The surface this binder covers belongs to the DEAD-box ATP-dependent RNA helicase CshA, from Eubacteriales. It is a patch of helices, strands and loops where tyrosine, isoleucine and phenylalanine side chains sit among acids and bases. DEAD-box helicases use ATP to remodel RNA. The binder is a nanobody, a single antibody domain that reaches its target mainly through three loops, CDR1 to CDR3.

Structures and binding outcomes here all come from computer prediction, not from experiment. Whether any of these designs really binds is unknown.

Target sequence: MKDPVTISIKKEEVTLDTIKQDVVETTDRKKQDALCTVLDQDNPFMAIIFCRTKRRADELEIALYRRGYNCEKIHSDIIQSKRERIMKTFRHGDFQYLIATDVASRGLDISGVSHIYNYDIPESVENYIHRIGRTGRAGEEGYTCLFIDPKDKGMLAEIEKTIKFKIPRRKLD

Starting binder sequence: QVQLQESGGGLVQAGGSLRLSCAASGSTVSGRSVTWYRQAPGKQREWVATMGVSGRTVYASSVEGRFTLSRDNAKNTVYLQMNSLKPEDTAVYYCNLWKRGEPYWGQGTQVTVSS

A model of the two together, with the target as the first chain:
Amino acid sequence: MKDPVTISIKKEEVTLDTIKQDVVETTDRKKQDALCTVLDQDNPFMAIIFCRTKRRADELEIALYRRGYNCEKIHSDIIQSKRERIMKTFRHGDFQYLIATDVASRGLDISGVSHIYNYDIPESVENYIHRIGRTGRAGEEGYTCLFIDPKDKGMLAEIEKTIKFKIPRRKLD
Amino acid sequence: QVQLQESGGGLVQAGGSLRLSCAASGSTVSGRSVTWYRQAPGKQREWVATMGVSGRTVYASSVEGRFTLSRDNAKNTVYLQMNSLKPEDTAVYYCNLWKRGEPYWGQGTQVTVSS
Repeated sequence: MKDPVTISIKKEEVTLDTIKQDVVETTDRKKQDALCTVLDQDNPFMAIIFCRTKRRADELEIALYRRGYNCEKIHSDIIQSKRERIMKTFRHGDFQYLIATDVASRGLDISGVSHIYNYDIPESVENYIHRIGRTGRAGEEGYTCLFIDPKDKGMLAEIEKTIKFKIPRRKLD
Repeated sequence: QVQLQESGGGLVQAGGSLRLSCAASGSTVSGRSVTWYRQAPGKQREWVATMGVSGRTVYASSVEGRFTLSRDNAKNTVYLQMNSLKPEDTAVYYCNLWKRGEPYWGQGTQVTVSS
């Protein structure tokens, strides 16, 4: 039995042992199809999907609506009262997928989700740890899946080095 | 016990207009994701338009510019205004609402567009 792995970033701690981590190797062009394949296989009660930018979150929201997914986006341009309403409805299970950017998510209470999808690789290892720390709590196992384009291999290597673990590659076929 | 009732369908000539209603009971429409789908005979159900929890509207490319979503909170109803109708728009139109992890569907309203 392995000892718990705890990673401390800027005096915040995240225990990784309760979080199953996967990587899906894809391209930016194929990433939406890859994401939807994973969402169909997993079908979580509720999950967060992280995008790097507001524009990418906007584009993904429309793409997921067109494919019949129940989602809402949140980013910093959304006024506070609307952000609070989105979060309240998410916690109540009134939509399945929250699409967020790193900046917008830091001030939100979104603990207790079962699945984290990193549609875009985070810009730093710190952001990766903060993203995945939203799951795997209160005796429940969490799941995270990172979608990478070949250009992301450098950041992936930095993440794997910091967490001292080579993240398994998930095959969609 | 969320219940949705679609209405406003009918027969209309190409180029005409109809307004569909989705009236809800057992849940508010305000602050909820309400979606219209349609299904023609022998075809899969097709997404038409969504009013998200924030009130933002998004439309399928086939209907954008012709269809408009609106909401009347006092009547607890979402409307789909359909203008410049085409024979391809002929279908049963369904509204859908999510509450507490469960989707709810109406029974549908028939829209028939004659050439």

Residues are numbered sequentially along each chain. At the start, the binder's Arg32 in CDR1 pairs with the target's Asp94. In CDR2, Thr50 and Val58 rest on the target's Tyr65, Val53 covers Ile86 and Phe95, and Arg56 pairs with Glu61. In CDR3, Trp98 lies on Asn70. This is the first working design.

## Round 1: Val53 and Arg56

Two CDR2 mutations come together: valine 53 to arginine and arginine 56 to asparagine. Val53 packs on the target's Glu72, Ile86 and Phe95, and its backbone hydrogen-bonds to Glu72. Arg56 forms a salt bridge with Glu61, though the target's Lys73 is close by. Is binding enhanced by this pair?

No, it is predicted to be diminished, so the working design stays. The model finds no reliable placement for either new residue. Perhaps a charged arginine fits poorly where valine met Ile86 and Phe95.

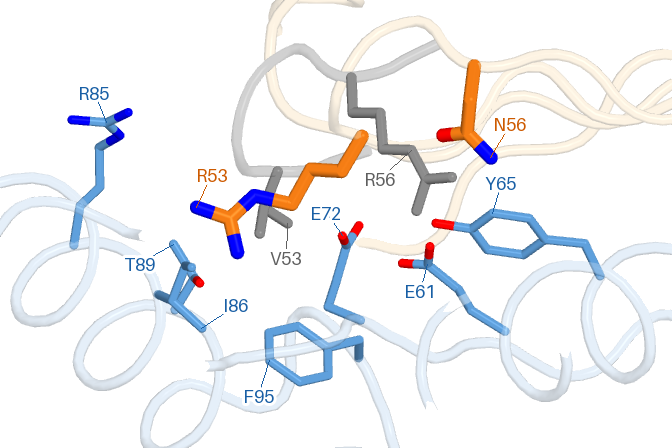
Valine 53 to arginine and arginine 56 to asparagine, old side chains gray and new ones orange, near the target's Glu61, Glu72, Ile86 and Phe95 in blue. Only one of the repeated predictions is pictured each time, with dashes for its possible hydrogen bonds; only those that persist from model to model count as bonds in the text.

## Round 2: Arg32 and Gly52

Now arginine 32 becomes valine in CDR1, and glycine 52 becomes leucine in CDR2. Arg32 holds a salt bridge with the target's Asp94; Gly52 only grazes Tyr65 and Glu72. Is the effect on binding an increase, a decrease or no change?

A decrease, by prediction, and the mutations are dropped. Neither new side chain is placed with confidence. Valine has no charge to offer Asp94, which likely contributes.

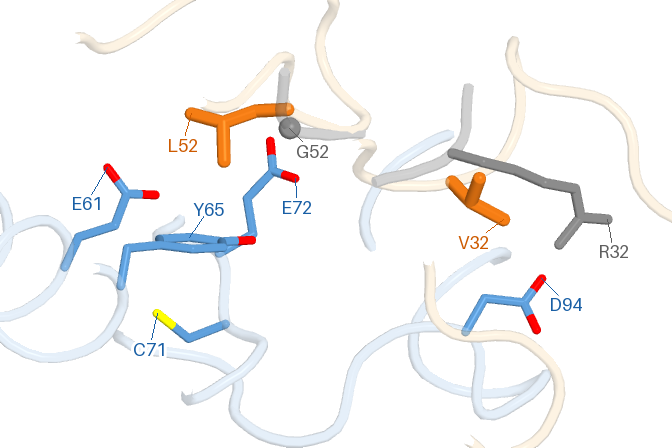
Arginine 32 to valine and glycine 52 to leucine, near the target's Tyr65, Glu72 and Asp94.

## Round 3: Ser54 and Arg56

Serine 54 turns to arginine and arginine 56 to histidine, both in CDR2. Ser54 lightly meets the target's Glu72, Lys82 and Ile86, while Arg56 has its salt bridge with Glu61. Is binding preserved?

No, it is modelled as reduced, and the working design is unchanged. The new contacts cannot be read reliably. One plausible cause is that Arg54 brings positive charge towards the target's Lys82.

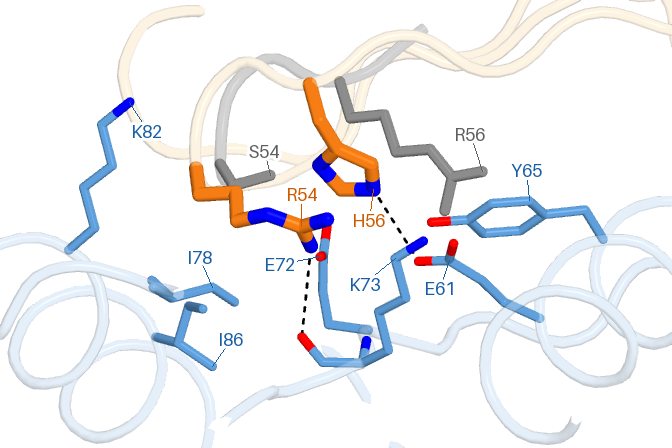
Serine 54 to arginine and arginine 56 to histidine, near the target's Glu61, Glu72, Lys82 and Ile86.

## Round 4: Thr50 and Val53

Threonine 50, which packs on the target's Tyr65, becomes phenylalanine. Valine 53, with its backbone bond to Glu72 and its packing on Glu72, Ile86 and Phe95, becomes aspartate. How would binding shift?

It would probably weaken, and the earlier residues remain. No dependable pose emerges. Asp53 would place a negative charge near the target's Glu72, a likely source of repulsion.

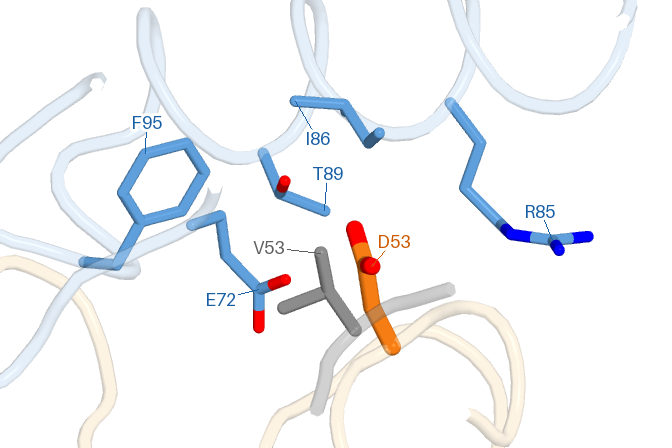
Valine 53 to aspartate, the variant laid onto the earlier design's pose, near the target's Glu72, Ile86 and Phe95.

## Round 5: Ser33 and Tyr59

Suppose the working design acquires serine 33 to aspartate in CDR1 and tyrosine 59 to leucine at the end of CDR2. Ser33 touches the target's Asn70 and Glu72 only lightly, and Tyr59 just brushes Arg66. Which direction would binding move?

Downward, most likely, so neither is kept. The model cannot settle the new side chains. An acid at 33 would again face Glu72, which may be part of the problem.

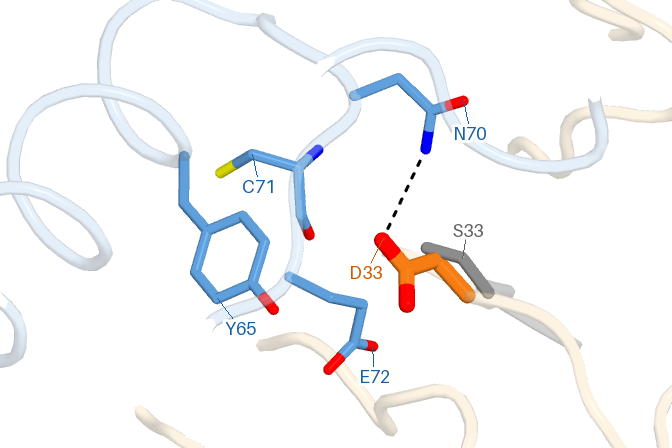
Serine 33 to aspartate, near the target's Asn70 and Glu72.

## Round 6: Ser54 and Trp98

Serine 54 becomes glutamate, and tryptophan 98 in CDR3 becomes phenylalanine. Ser54 has slight contact with the target's Glu72, Lys82 and Ile86; Trp98 packs on Asn70. Is binding enhanced by this pair?

Yes, enhanced, according to the prediction, and both mutations are carried forward. Glu54 now packs on Ile86, and Phe98 reaches Asn70, Asp94, Phe95 and Gln96. The smaller aromatic ring may suit this loop better, but the two mutations are not separated.

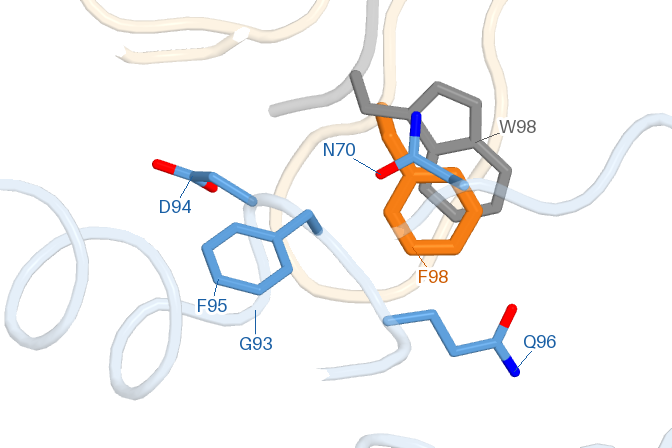
Tryptophan 98 to phenylalanine, near the target's Asn70, Asp94, Phe95 and Gln96.

## Round 7: Ser33 and Thr50

Two prolines are tried: serine 33 to proline and threonine 50 to proline. Ser33 lies lightly against the target's Asn70 and Glu72, and Thr50 packs on Tyr65. Is the effect an increase, a decrease or no change?

A decrease, and a large one in the computed ranking; the mutations go no further. No trustworthy contacts remain to compare. Proline's rigid ring may disturb the local backbone.

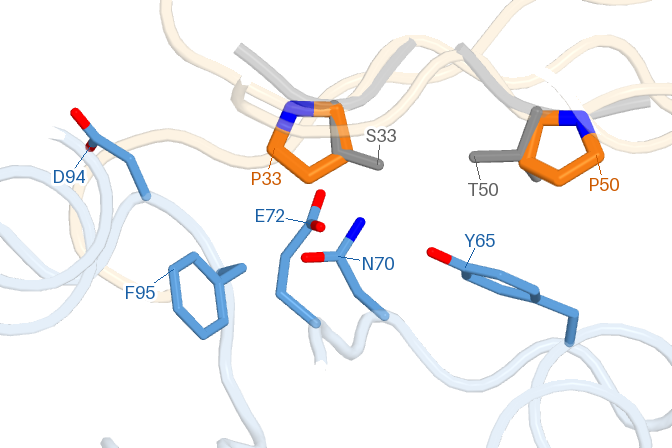
Serine 33 to proline and threonine 50 to proline, the variant laid onto the earlier design's pose, near the target's Tyr65, Asn70 and Glu72.

## Round 8: Thr50 and Gly101

Threonine 50 becomes tryptophan, and glycine 101 in CDR3 becomes isoleucine. Thr50 packs on the target's Tyr65, while Gly101 makes a backbone-to-backbone hydrogen bond with Gly93. Is binding preserved?

No, it is expected to be much reduced, and the working design holds. The variant's pose is too uncertain to interpret. Both replacements are far bulkier, so crowding is a reasonable guess.

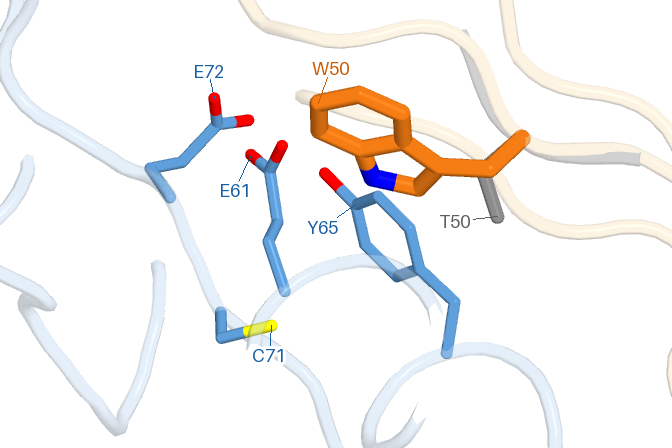
Threonine 50 to tryptophan, the variant laid onto the earlier design's pose, near the target's Tyr65 and Glu72.

## Round 9: Gly52 and Val53

Neighbours in CDR2 both become arginine: glycine 52 and valine 53. Gly52 skims the target's Glu72. Val53 now packs on Glu72, Thr89 and Phe95, and keeps its backbone bond to Glu72. How would binding shift?

It would probably weaken a great deal, so both residues revert. Neither arginine gets a firm position. Swapping valine's nonpolar surface for charge beside Phe95 may be costly, as the first round also suggested.

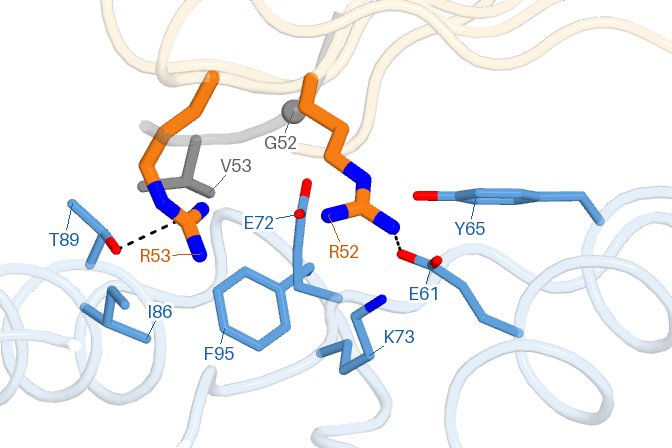
Glycine 52 to arginine and valine 53 to arginine, near the target's Glu72, Thr89 and Phe95.

## Round 10: Ser33 and Thr50

Imagine the working design with serine 33 as tyrosine and threonine 50 as serine. Ser33 has only light contact with the target's Asn70 and Glu72; Thr50 packs on Tyr65. Which direction would binding move?

Sharply downward, most likely, and the pair is set aside. Again no clear pose appears. Tyrosine is much larger than serine and may not fit, though the smaller change at 50 could also matter.

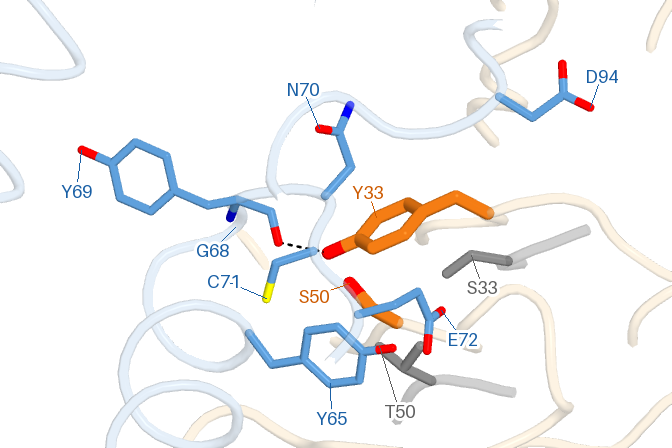
Serine 33 to tyrosine and threonine 50 to serine, near the target's Tyr65, Asn70 and Glu72.

## Round 11: Gly31 and Arg32

In CDR1, glycine 31 becomes aspartate and arginine 32 becomes lysine. Gly31 barely meets the target's Thr89, and Arg32 pairs with Asp94. Is binding enhanced by this pair?

Yes, and by a large margin in the prediction; both mutations join the working design. Lys32 keeps the salt bridge with Asp94 and also packs on it, while Asp31 lies lightly by Thr89 and Asp94. Keeping the positive charge fits the result, but these contacts do not explain its size.

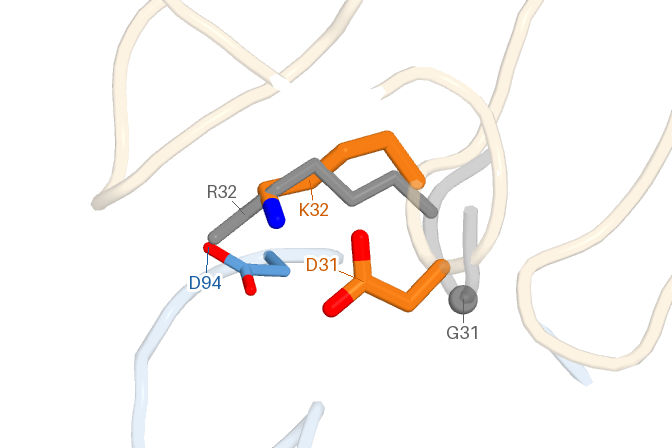
Glycine 31 to aspartate and arginine 32 to lysine, near the target's Asp94.

## Round 12: Val53 and Glu54

Valine 53 to arginine returns, now with glutamate 54 to serine. Val53 packs on the target's Glu72, Thr89 and Phe95. Glu54 has come to pack on Lys82, Arg85 and Ile86, with a salt bridge to Arg85. Is the effect an increase, a decrease or no change?

A large decrease, as modelled, and nothing is carried over. The contacts of both replacements are unresolved. Serine cannot supply the negative charge that paired with Arg85, a likely part of the loss.

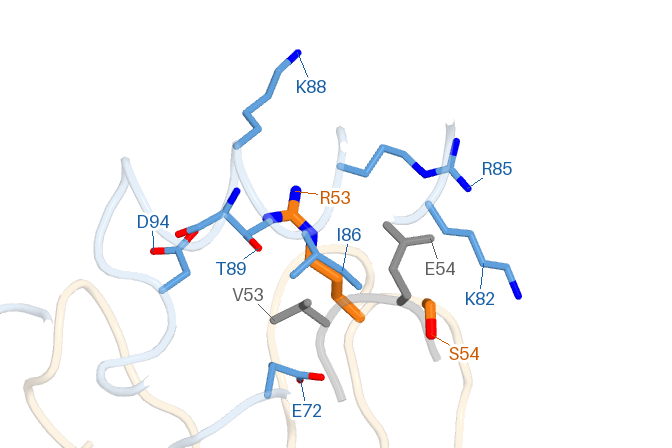
Valine 53 to arginine and glutamate 54 to serine, the variant laid onto the earlier design's pose, near the target's Glu72, Lys82, Arg85 and Ile86.

## Round 13: Glu54 and Phe98

Glutamate 54 to serine comes again, this time with phenylalanine 98 to valine. Glu54 has its salt bridge with the target's Arg85 and packs on Lys82, Arg85 and Ile86. Phe98 covers Asn70, Asp94, Phe95 and Gln96. Is binding preserved?

No, the model puts it far lower, and both old residues stay. Ser54 still packs on Lys82 and Ile86 but loses Arg85; Val98 keeps Asn70 and Asp94 but loses Phe95 and Gln96. The lost charge and the lost aromatic surface could each contribute.

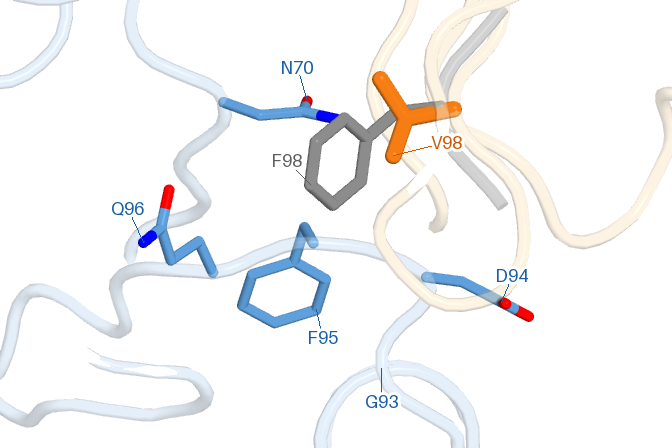
Phenylalanine 98 to valine, near the target's Asn70, Asp94, Phe95 and Gln96.

## Round 14: Ser33 and Arg100

Serine 33 to aspartate meets arginine 100 to glycine in CDR3. Ser33 lightly contacts the target's Asn70, Glu72 and Asp94. Arg100 works through its backbone, hydrogen-bonding to Gly93 and Asp94. How would binding shift?

It would likely weaken greatly, and the working design continues as before. The new arrangement is not predicted with confidence. Asp33 would sit near two target acids, which may repel it.

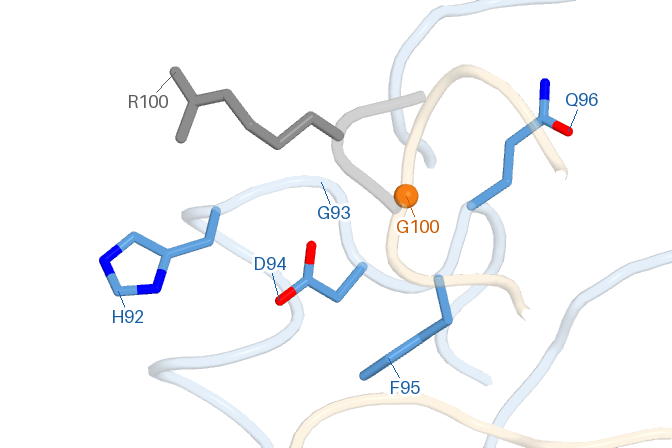
Arginine 100 to glycine, the variant laid onto the earlier design's pose, near the target's Gly93 and Asp94.

## Round 15: Ser33 and Thr50

Say the working design takes serine 33 to glycine and threonine 50 to proline. Ser33 is lightly placed by the target's Asn70, Glu72 and Asp94, and Thr50 packs on Tyr65. Which direction would binding move?

Far downward, most likely, so both are rejected. The binder adopts a different pose: Pro50 packs on the target's Phe45, and Gly33 has no lasting contact. Proline's rigidity may contribute, but the shifted pose obscures each mutation's share.

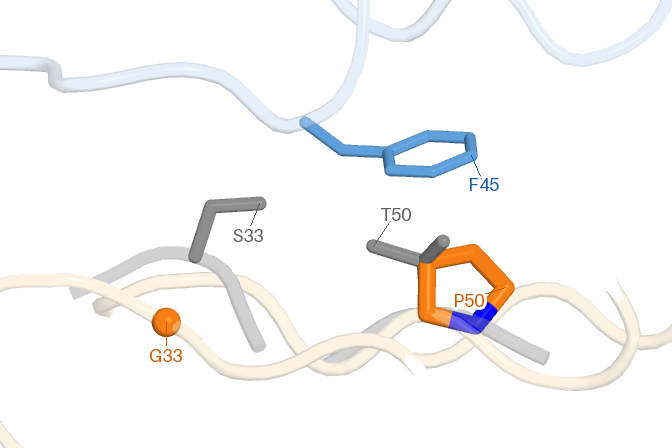
Serine 33 to glycine and threonine 50 to proline, the old binder laid onto the new pose, near the target's Phe45.

## Round 16: Arg56 and Val58

Arginine 56 becomes asparagine and valine 58 becomes alanine. Arg56 pairs with the target's Glu61 and packs on Lys73, despite their like charges. Val58 packs on Ile62 and Tyr65. Is binding enhanced by this pair?

No, it is predicted to be essentially unaltered, and the working design keeps its arginine and valine. Asn56 gives up the salt bridge but hydrogen-bonds to Glu72; Ala58 still packs on Tyr65. That new polar contact may offset some of what is lost.

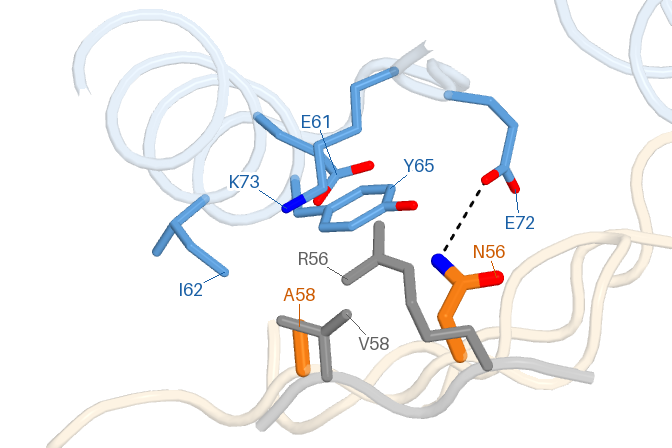
Arginine 56 to asparagine and valine 58 to alanine, near the target's Glu61, Ile62, Tyr65, Glu72 and Lys73.

## Round 17: Gly52 and Val58

Glycine 52 becomes histidine and valine 58 becomes leucine. Gly52 hardly meets the target's Glu72, while Val58 packs on Ile62 and Tyr65. Is the effect an increase, a decrease or no change?

An increase, the prediction says, and both mutations are adopted. His52 hydrogen-bonds to Glu61 and Glu72 and packs on Tyr65 and Glu72. Leu58 packs on Glu61, Ile62 and Tyr65. There are costs: Val53 no longer packs on Glu72, and Glu54 loses its salt bridge with Arg85 and sits near Glu72, a like charge. The added polar and nonpolar contacts probably outweigh them.

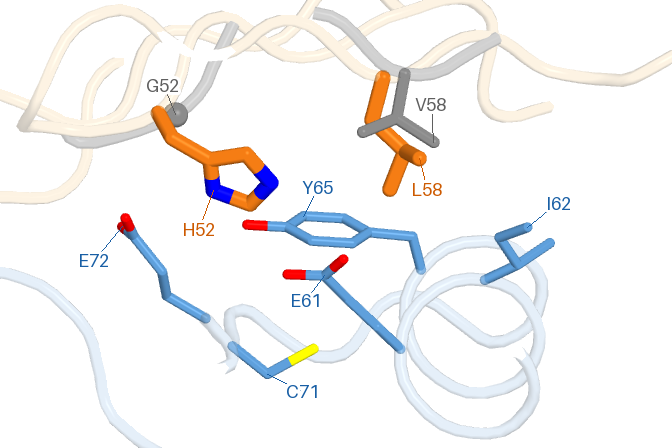
Glycine 52 to histidine and valine 58 to leucine, near the target's Glu61, Ile62, Tyr65 and Glu72.

## Round 18: Asp31 and Gly101

Aspartate 31 becomes serine and glycine 101 becomes proline. Asp31 lightly touches the target's Arg85, Thr89 and Asp94; Gly101 has its backbone-to-backbone bond with Gly93. Is binding preserved?

No, it is computed to be much reduced, and the working design stands. Pro101 has no stable contact, and Arg100's backbone bond to Asp94 disappears. Glu54 regains its salt bridge with Arg85, and the binder's Lys99 pairs with Asp94, yet these gains do not compensate. Proline lacks the backbone N–H of other residues, which may help explain the lost bond.

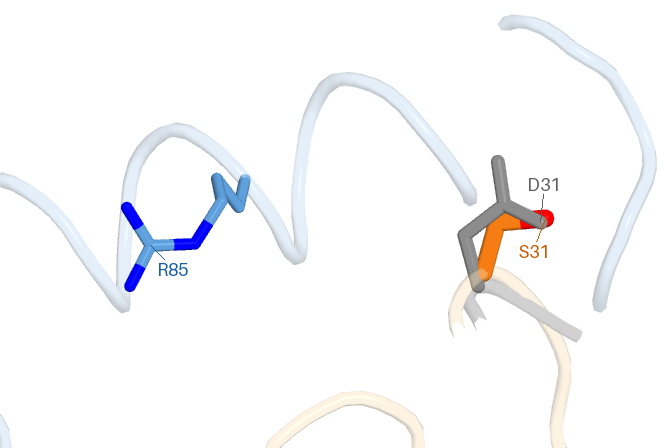
Aspartate 31 to serine, near the target's Arg85.

## What this target wants

The best design overall is the one carrying His52 and Leu58, along with Asp31, Lys32, Glu54 and Phe98. It is predicted to bind far better than the start.

Final binder sequence: QVQLQESGGGLVQAGGSLRLSCAASGSTVSDKSVTWYRQAPGKQREWVATMHVEGRTLYASSVEGRFTLSRDNAKNTVYLQMNSLKPEDTAVYYCNLFKRGEPYWGQGTQVTVSS

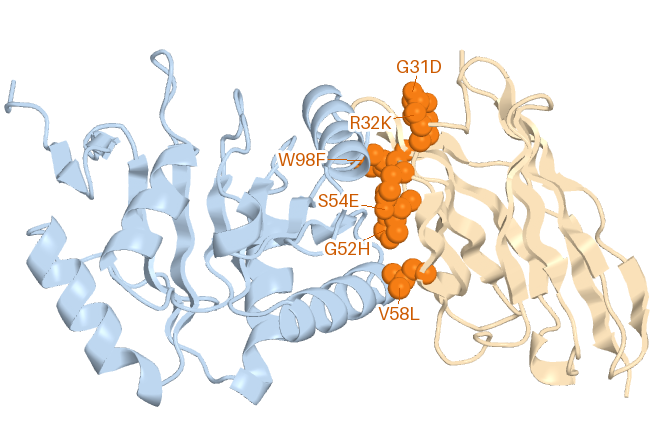
The whole final complex, target pale blue and binder pale orange, with the side chains that differ from the start as orange spheres.

The predictions favor a positive residue at binder position 32, facing the target's Asp94: lysine is in the best design, and valine appears in a losing pair. At 53 they favor a small nonpolar side chain by Ile86, Thr89 and Phe95; arginine and aspartate lose in every pairing tried. Position 98 seems to want phenylalanine's aromatic surface, and position 58 a nonpolar side chain, with leucine reaching furthest over Ile62 and Tyr65.

Position 52 can host a polar ring that bonds to Glu61 and Glu72; leucine and arginine there sit in losing pairs. Glutamate at 54 looks useful near Lys82 and Arg85, though its salt bridge is absent from the best design. Arg56 pairs with Glu61, but asparagine can apparently stand in.

It seems wise to leave Ser33 and Thr50 alone, since every replacement tried there loses, and to keep Gly101, whose backbone meets Gly93. Extra acids facing Glu72, and prolines at 33, 50 or 101, are best avoided. Most of these mutations were tested in pairs, so these lessons remain tentative.